# Recognition of stage V sporulation protein S by a nanobody

An arginine stands in a loop just before the first helix of bacterial stage V sporulation protein S. It marks one end of the site examined here, where a helical face rich in alanine and glycine lies beside an exposed strand.

Target sequence: MDLIKVSATSRTSAVAGAIAGIFRERQSVNVQAIGASAVNQAVKALALARNYLAEDGYDVVGIPEFVDVEIDGNIRTAIRITVVQR

Starting nanobody: QVQLQESGGGLVQAGGSLRLSCATSTHLSNLLAVAWFRQAPGKEREFVAVLFIGAGVTDYANSVKNRFTISRDNAKNTVYLQMNSLKPEDTAVYYCAARRKGGYYDFDESNYNWGQGTQVTVSS

The predicted pose of the binder on its target:
Amino acid sequence: MDLIKVSATSRTSAVAGAIAGIFRERQSVNVQAIGASAVNQAVKALALARNYLAEDGYDVVGIPEFVDVEIDGNIRTAIRITVVQR
Amino acid sequence: QVQLQESGGGLVQAGGSLRLSCATSTHLSNLLAVAWFRQAPGKEREFVAVLFIGAGVTDYANSVKNRFTISRDNAKNTVYLQMNSLKPEDTAVYYCAARRKGGYYDFDESNYNWGQGTQVTVSS
């Protein structure tokens, strides 16, 4: 499954475009963010992507989970949002 | 690795128009996105516009909204940047950049494939 990593500085529209494009092709995508600001960007992007995907007849939802990831030898807790059709 | 070649830069008077082209070495359908960036002398490279190929979604920096339009020609594997109502502040080297589909994505500039750039100079 494809993974989109979102940062605090990611443009919401760019992340939304990636979500929509990947979802149209694969009908699933993961969105991942570490920290409050990045999670905020990820959630905003999903909200925008829902509008794009609704135009195509998709009704998508995001399912958030905590995941641990290794970054530079350290374990960090991220939020991973699985985007699926309902 | 995707190879990108920009063209269409030049000298133009303020208020004028130019169209930049970004030719890619692969079908556009293999790409997630094609974007334009620019770098003026003594400044950091800045985002200008992006086109998400599969989604058809576009986005623009606030400084160029309603003046610049990004578009594509799938048959020519080319993405365009139409620049209208040009201002001296638009003077920069313009770069196209692309992301492939598949796997892992982030939006860090370091993870794009980059072209060599084309100079745009807007005189008053």

All structures and outcomes were computed, with each verdict resting on a predicted interface and none on an experiment. Residues are numbered sequentially along each chain. Each step altered the parent, meaning the best design up to that point.

## The helical face and its borders

The first step paired Tyr104→Leu with Phe107→Tyr in the binder's CDR3. Tyr104 had rested on target Leu3 and Lys5, and Phe107 on target Ile4, Ala14, Val15 and Ala18. Our model estimated that the pair diminished binding, so the starting design stayed. No reliable pose emerged, although an added hydroxyl might have suited that nonpolar patch poorly.

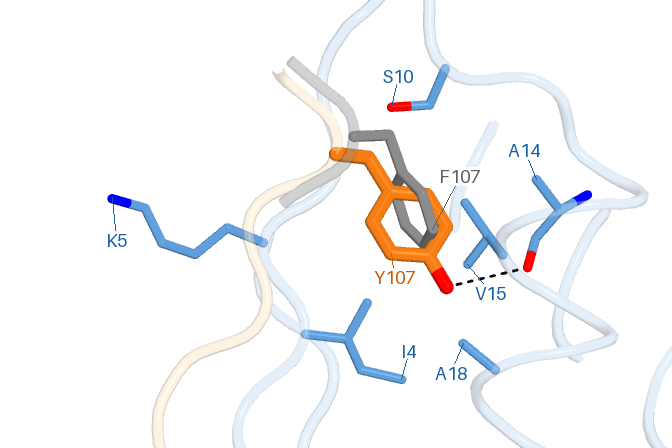
Phe107→Tyr, with the old side chain gray, the new one orange, and target Ile4, Ala14, Val15 and Ala18 among the residues in blue. Each close-up shows one of several predicted models, with close polar atoms joined by dashes; the text goes by what most predictions agree on, which may be fewer bonds.

The second step combined Ala33→Leu in CDR1 with Phe52→Val and Val57→Ile in CDR2. Ala33 had no lasting contact, Phe52 covered target Ala14, Gly17 and Ala18, and Val57 met target Gly17 and Tyr52. Predicted affinity improved, and this became the parent. Val52 gave up Ala18, Ile57 kept both partners, and Leu33 stayed off the target, while binder Ala55 lost a backbone hydrogen bond to target Arg24. These contacts did not readily explain the gain.

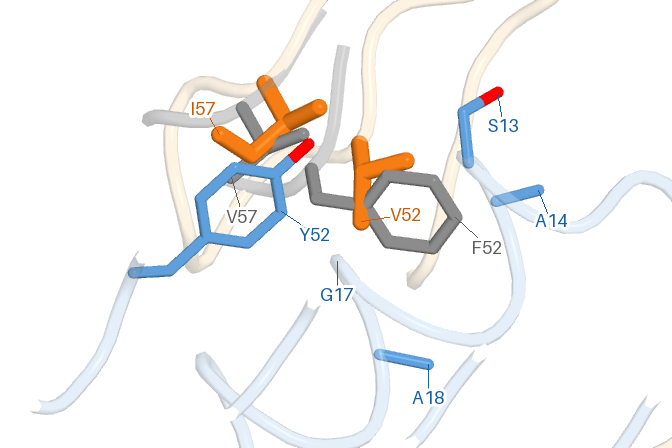
Phe52→Val and Val57→Ile beside target Ala14, Gly17, Ala18 and Tyr52.

Next came Val52→Phe, Asp59→Gln and Lys101→His. Val52 had touched target Ala14 and Gly17, while Asp59 and Lys101 formed salt bridges with target Arg11 and Glu25, respectively. In the computation, the set appeared to compromise binding severely and was dropped. Phe52 regained Ala18 and Gln59 hydrogen-bonded to target Ser13 and Tyr52, but both bridges vanished. Neutral contacts may have been poor compensation for two charge pairs.

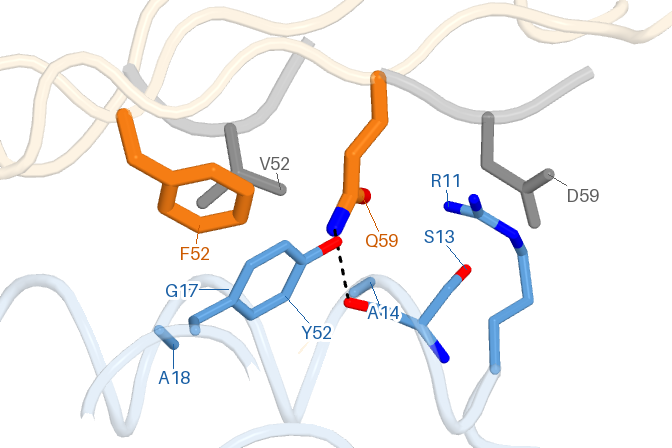
Asp59→Gln and Val52→Phe with target Arg11, Ser13, Ala18 and Tyr52.

Leu32→Trp alone enlarged a CDR1 residue lying against target Ala18. This binder was predicted to engage the target more tightly than the parent, which it replaced. Trp32 still met Ala18, while binder Ile57 reached target Ser13 and the backbone of binder Tyr60 hydrogen-bonded to target Arg11. The larger ring possibly helped by adjusting how the nanobody sat.

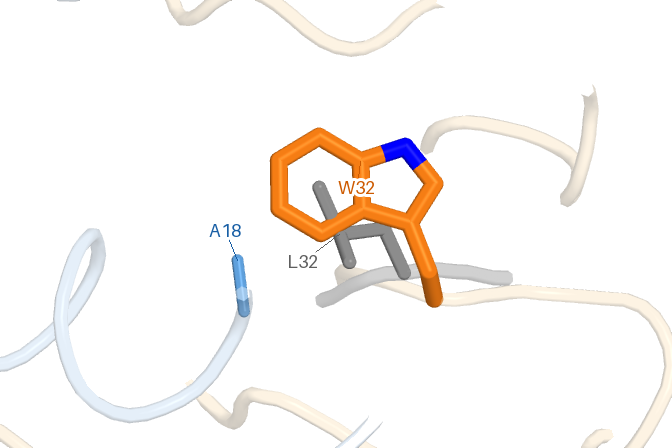
Leu32→Trp against target Ala18.

## The loops facing helix and strand

Gly54→Lys and Tyr104→Phe followed. Gly54 had grazed target Gly21 and Arg24, and Tyr104 lay on target Leu3 and Lys5, now hydrogen-bonding to the latter. Our model estimated that the pair greatly diminished binding, and the parent stood. The variant could not be placed with confidence, but a lysine near Arg24 might have been repelled.

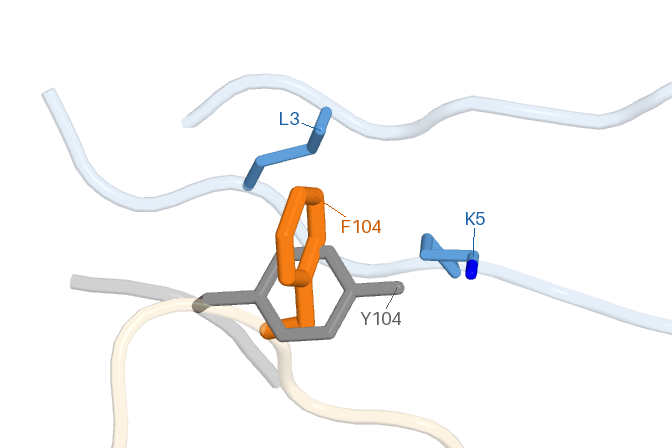
Tyr104→Phe beside target Leu3 and Lys5.

The sixth step made Ala55→Asp, Tyr104→Asp and Phe107→Val. On the target, Ala55 had touched Gly17, Tyr104 had met Leu3 and Lys5, and Phe107 had covered Ala14 and Val15. Predicted affinity fell sharply, and the set was discarded. The pose was uncertain, though removing two rings and adding two charges plausibly cost nonpolar packing.

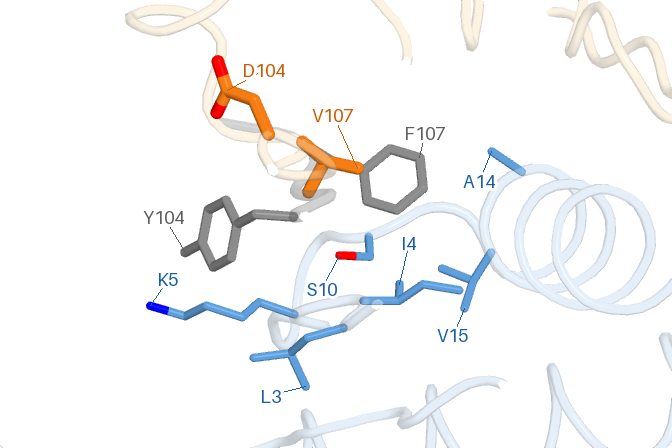
Phe107→Val and Tyr104→Asp, overlaid on the parent's pose, with target Leu3, Lys5, Ala14 and Val15.

Arg99→Ile changed a CDR3 residue with no persistent target partner. In the prediction, it appeared to compromise binding heavily and was not kept at this step. Ile99 also stayed off the target, but binder Trp32 gained contacts while CDR2 lost some, suggesting an indirect shift that suited this particular parent poorly.

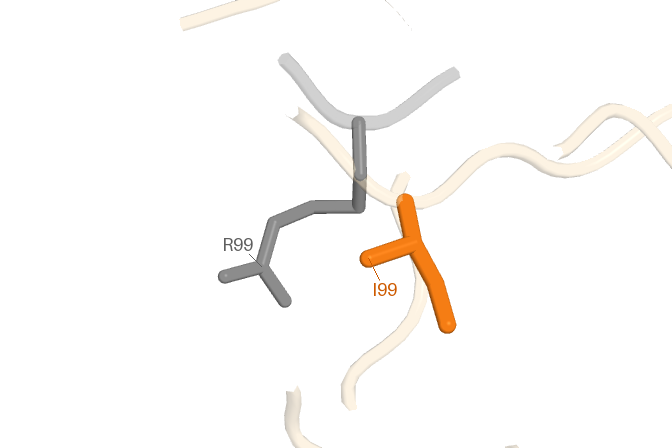
Arg99→Ile, with no target residue near enough to draw.

Val52→Ile was then joined with Tyr104→Phe. The valine had met target Ala14 and Gly17, and the tyrosine target Leu3 and Lys5. The resulting binder was expected to engage more tightly, and both replacements were carried forward. The packing partners stayed the same, although the hydrogen bond to Lys5 disappeared. That bond seemed dispensable, and isoleucine may have fitted the shallow helical face more closely.

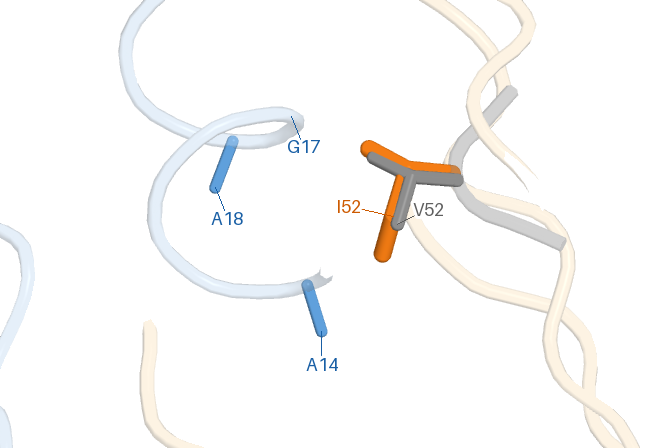
Val52→Ile over target Ala14, Gly17 and Ala18.

## The strand edge

Tyr105→Arg replaced a residue whose backbone hydrogen-bonded to that of target Leu3 and Lys5, as in a β-sheet, and which nestled against target Asp2, Ile4 and Ile22. Our model estimated a large loss of binding, so tyrosine stayed. No dependable pose remained. Despite the acidic neighbour, a flexible, charged arginine probably could not substitute for a ring against two isoleucines.

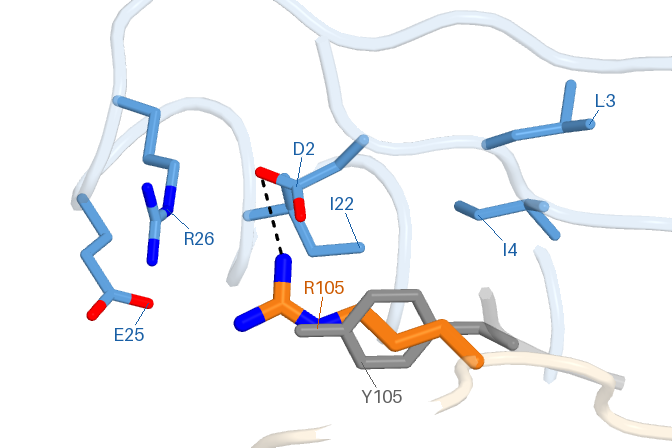
Tyr105→Arg among target Asp2, Ile4, Ile22, Glu25 and Arg26.

The tenth step brought Ile57→Thr, Gly103→Tyr and Tyr105→Gln. Ile57 had touched target Gly17 and Tyr52, while the other two paired with the target strand, Gly103 at Leu3. Computed affinity was greatly reduced, and the parent remained. With the pose unresolved, lost nonpolar surface and a less pliable backbone were both possible causes.

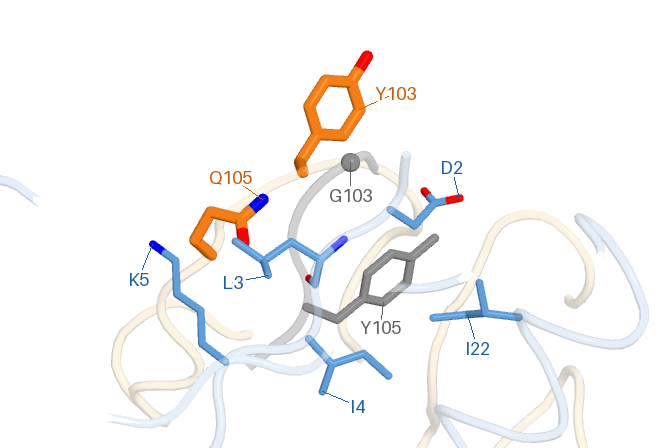
Tyr105→Gln and Gly103→Tyr, overlaid on the parent's pose, with target Asp2 through Lys5 and Ile22.

## The alanine patch and its neighbours

Trp32→Phe, Ile52→Leu and Asp59→Asn came together. On the target, Trp32 had met Ala18, Ile52 had covered Ala14 and Gly17, and Asp59 had engaged Arg11 and Ser13. As modelled, the trio appeared to compromise binding severely and was set aside. No trustworthy structure was available to distinguish the effect of altered shape from that of lost charge.

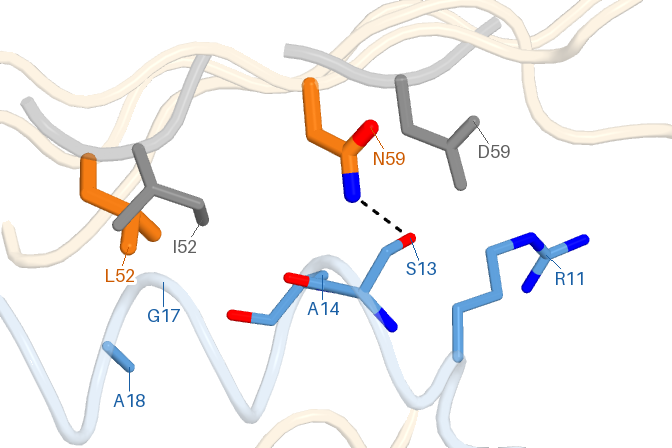
Asp59→Asn and Ile52→Leu near target Arg11, Ser13, Ala14 and Gly17.

The twelfth step combined Trp32→Ile, Arg99→Ile and Phe104→Tyr. Trp32 had rested on target Ala18 and Phe104 on target Leu3 and Lys5, while Arg99 lacked a steady partner. This binder was predicted to engage more tightly and became the parent. The replaced positions kept their partners, but binder Phe107 gained packing against target Ile4 and backbone hydrogen bonds to target Lys5 and Ser10. Binder Asp59 lost its bridge to target Arg11. Longer strand pairing may have explained the gain, and the effect of Ile99, unfavorable alone earlier, apparently depended on its surroundings.

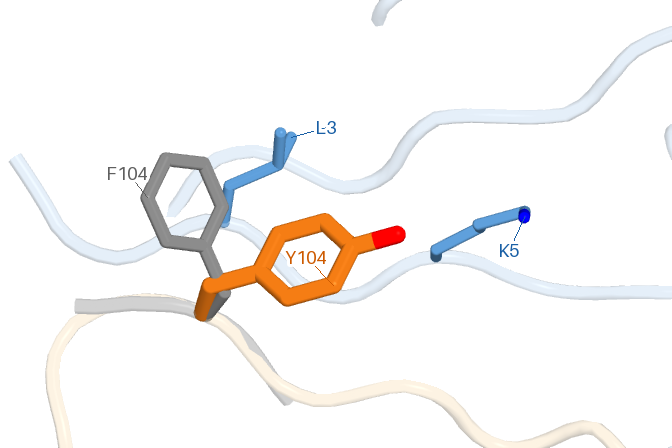
Phe104→Tyr beside target Leu3 and Lys5.

Lys101→Asn, Tyr105→Phe and Phe107→Arg altered, respectively, the bridge to target Glu25, the ring against target Ile4 and Ile22, and the ring between target strand and helix. Our model estimated that binding was greatly diminished, and none was retained. The placement was unreliable, but burying arginine beside target Val15 would probably have been costly.

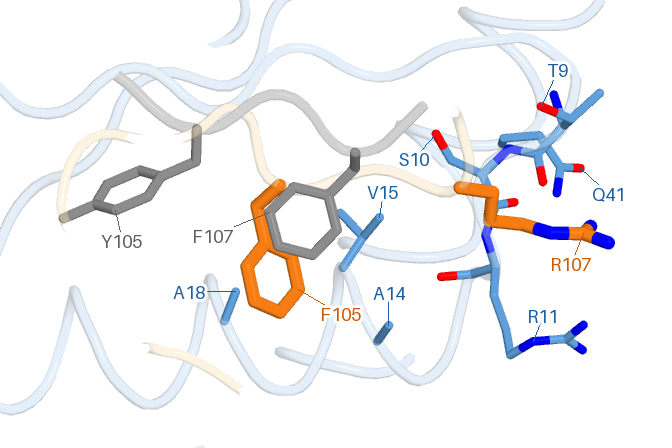
Tyr105→Phe and Phe107→Arg, overlaid on the parent's pose, with target Ser10, Arg11, Ala14 and Val15.

## The rim and the aromatic contacts

Next were Ala55→Asn, Gly103→Tyr and Asp108→Pro. Ala55 had only brushed the target helix, Gly103 paired with target Leu3, and Asp108 touched target Ser7. Predicted affinity dropped steeply, leaving the parent in place. No convincing pose was found. Removing glycine and introducing proline may have strained both ends of the paired segment.

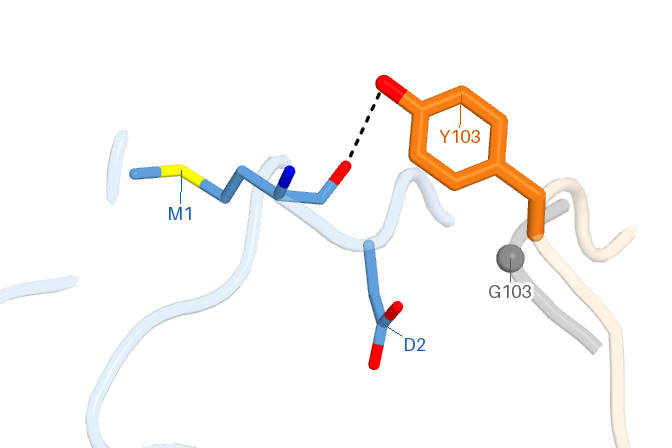
Gly103→Tyr near target Met1 and Asp2.

The fifteenth step made Ile52→Phe, Gly54→Ser and Ile57→Val. Ile52 had lain on target Ala14 and Gly17, Ile57 on target Tyr52, and Gly54 had no stable contact. The set appeared to compromise modelled binding badly and was rejected. Phe52 added target Ala18 and Ser54 hydrogen-bonded to target Glu25, but binder Phe107 lost its backbone bonds. Extra bulk on the helix possibly pulled that part of CDR3 out of position.

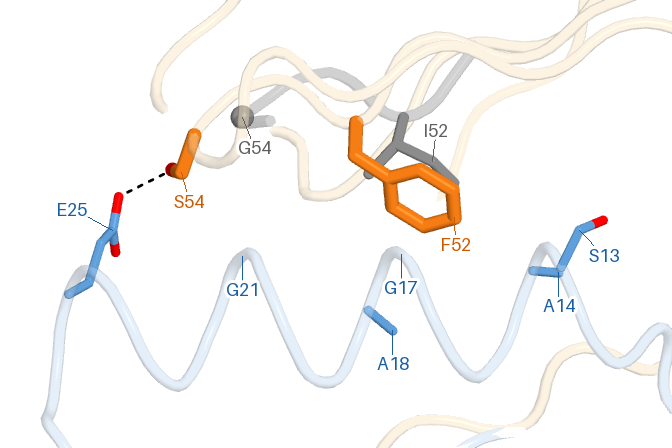
Ile52→Phe and Gly54→Ser with target Ala14, Gly17, Ala18 and Glu25.

Ile32→Val, Phe107→Leu and Tyr112→Phe followed. On the target, Ile32 had touched Ala18, Phe107 had spanned Ile4, Ala14, Val15 and Ala18, and Tyr112 had skimmed Ala14. This binder was expected to engage far less tightly than the parent and was not kept. Phe112 settled on Ala14 and Val32 held Ala18, but Leu107 lost both alanines despite keeping its backbone bonds. Leucine may have been too small for the patch.

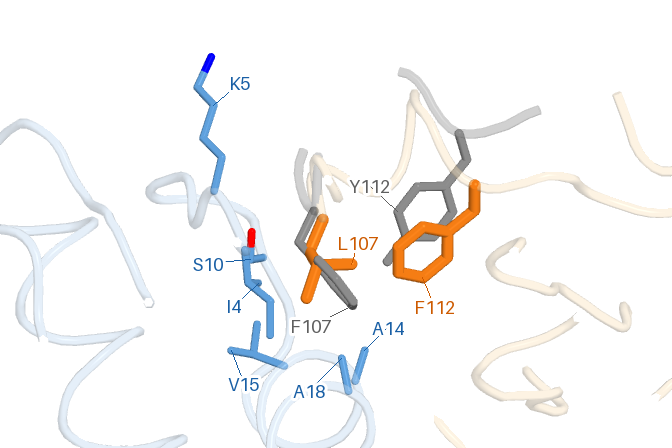
Phe107→Leu and Tyr112→Phe with target Ile4, Ala14, Val15 and Ala18.

Tyr105→Phe was then paired with Asp108→Asn. The tyrosine had met target Asp2, Ile4 and Ile22, and the aspartate target Ser7. Our model estimated much weaker binding, so the parent stayed. Phe105 preserved the packing and strand pairing, while Asn108 only grazed target Ser7 and Ser10. Such modest contact changes left the size of the loss unexplained.

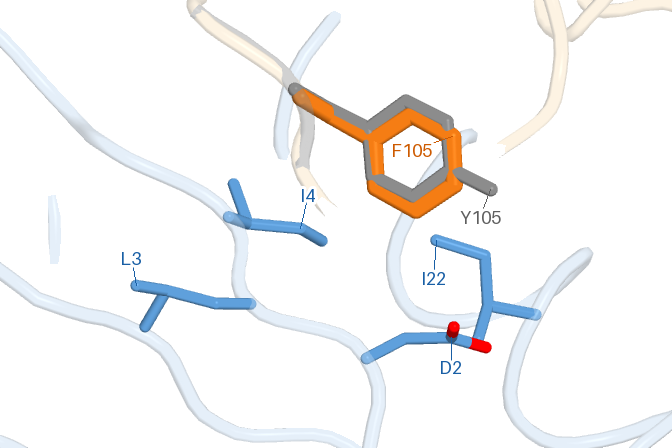
Tyr105→Phe among target Asp2, Leu3, Ile4 and Ile22.

Another step combined Ala55→Lys, Gly103→Leu and Tyr105→Phe. Ala55 had lightly touched target Gly17, Gly21 and Arg24, and the other two paired with the target strand. Predicted affinity was greatly reduced, and the variant was dropped. The pairing survived, but Lys55 sat near the like charge of Arg24 even as it bridged to target Asp56, and binder Glu109 lost its bridge to target Arg11. Poorer electrostatics or the missing hydroxyl could have contributed.

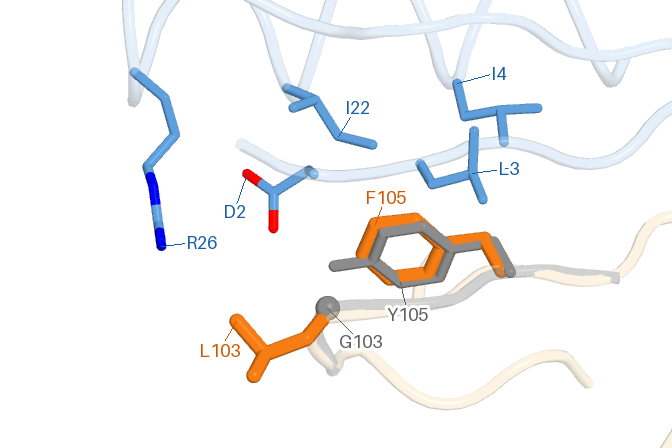
Tyr105→Phe and Gly103→Leu near target Asp2, Leu3, Ile22 and Arg26.

## The interface as a whole

The best design came from the twelfth step and was predicted to bind far better than the start. It carried Leu32→Ile, Ala33→Leu, Phe52→Ile, Val57→Ile and Arg99→Ile.

Final nanobody: QVQLQESGGGLVQAGGSLRLSCATSTHLSNLILVAWFRQAPGKEREFVAVLIIGAGITDYANSVKNRFTISRDNAKNTVYLQMNSLKPEDTAVYYCAAIRKGGYYDFDESNYNWGQGTQVTVSS

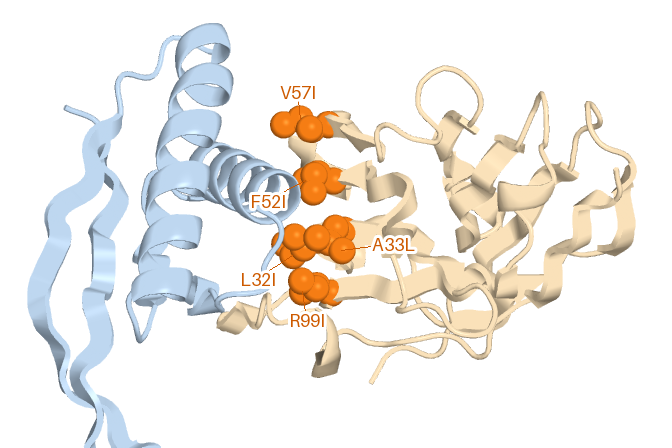
The final complex, with the target pale blue, the binder pale orange, and side chains that differ from the start as orange spheres.

The predictions favored a CDR3 that paired with the target strand through the backbones of Gly103, Tyr105 and Phe107. Tyrosine at binder position 105 and phenylalanine at 107 covered the nonpolar surface between strand and helix, while position 104 accepted either ring. Against the helix and nearby target Tyr52, the favored design used isoleucines at 32, 52 and 57, though none was tested alone. At the rim, binder Lys101 and Glu109 complemented target Glu25 and Arg11, and binder Asp59 hydrogen-bonded to target Ser13.

The predictions disfavored replacing binder Tyr105 or Phe107, enlarging Gly103, restoring phenylalanine at 52, neutralizing the rim charges, or placing lysine near target Arg24. Among these, only Tyr105→Arg was isolated, so the other cautions rest on combined replacements.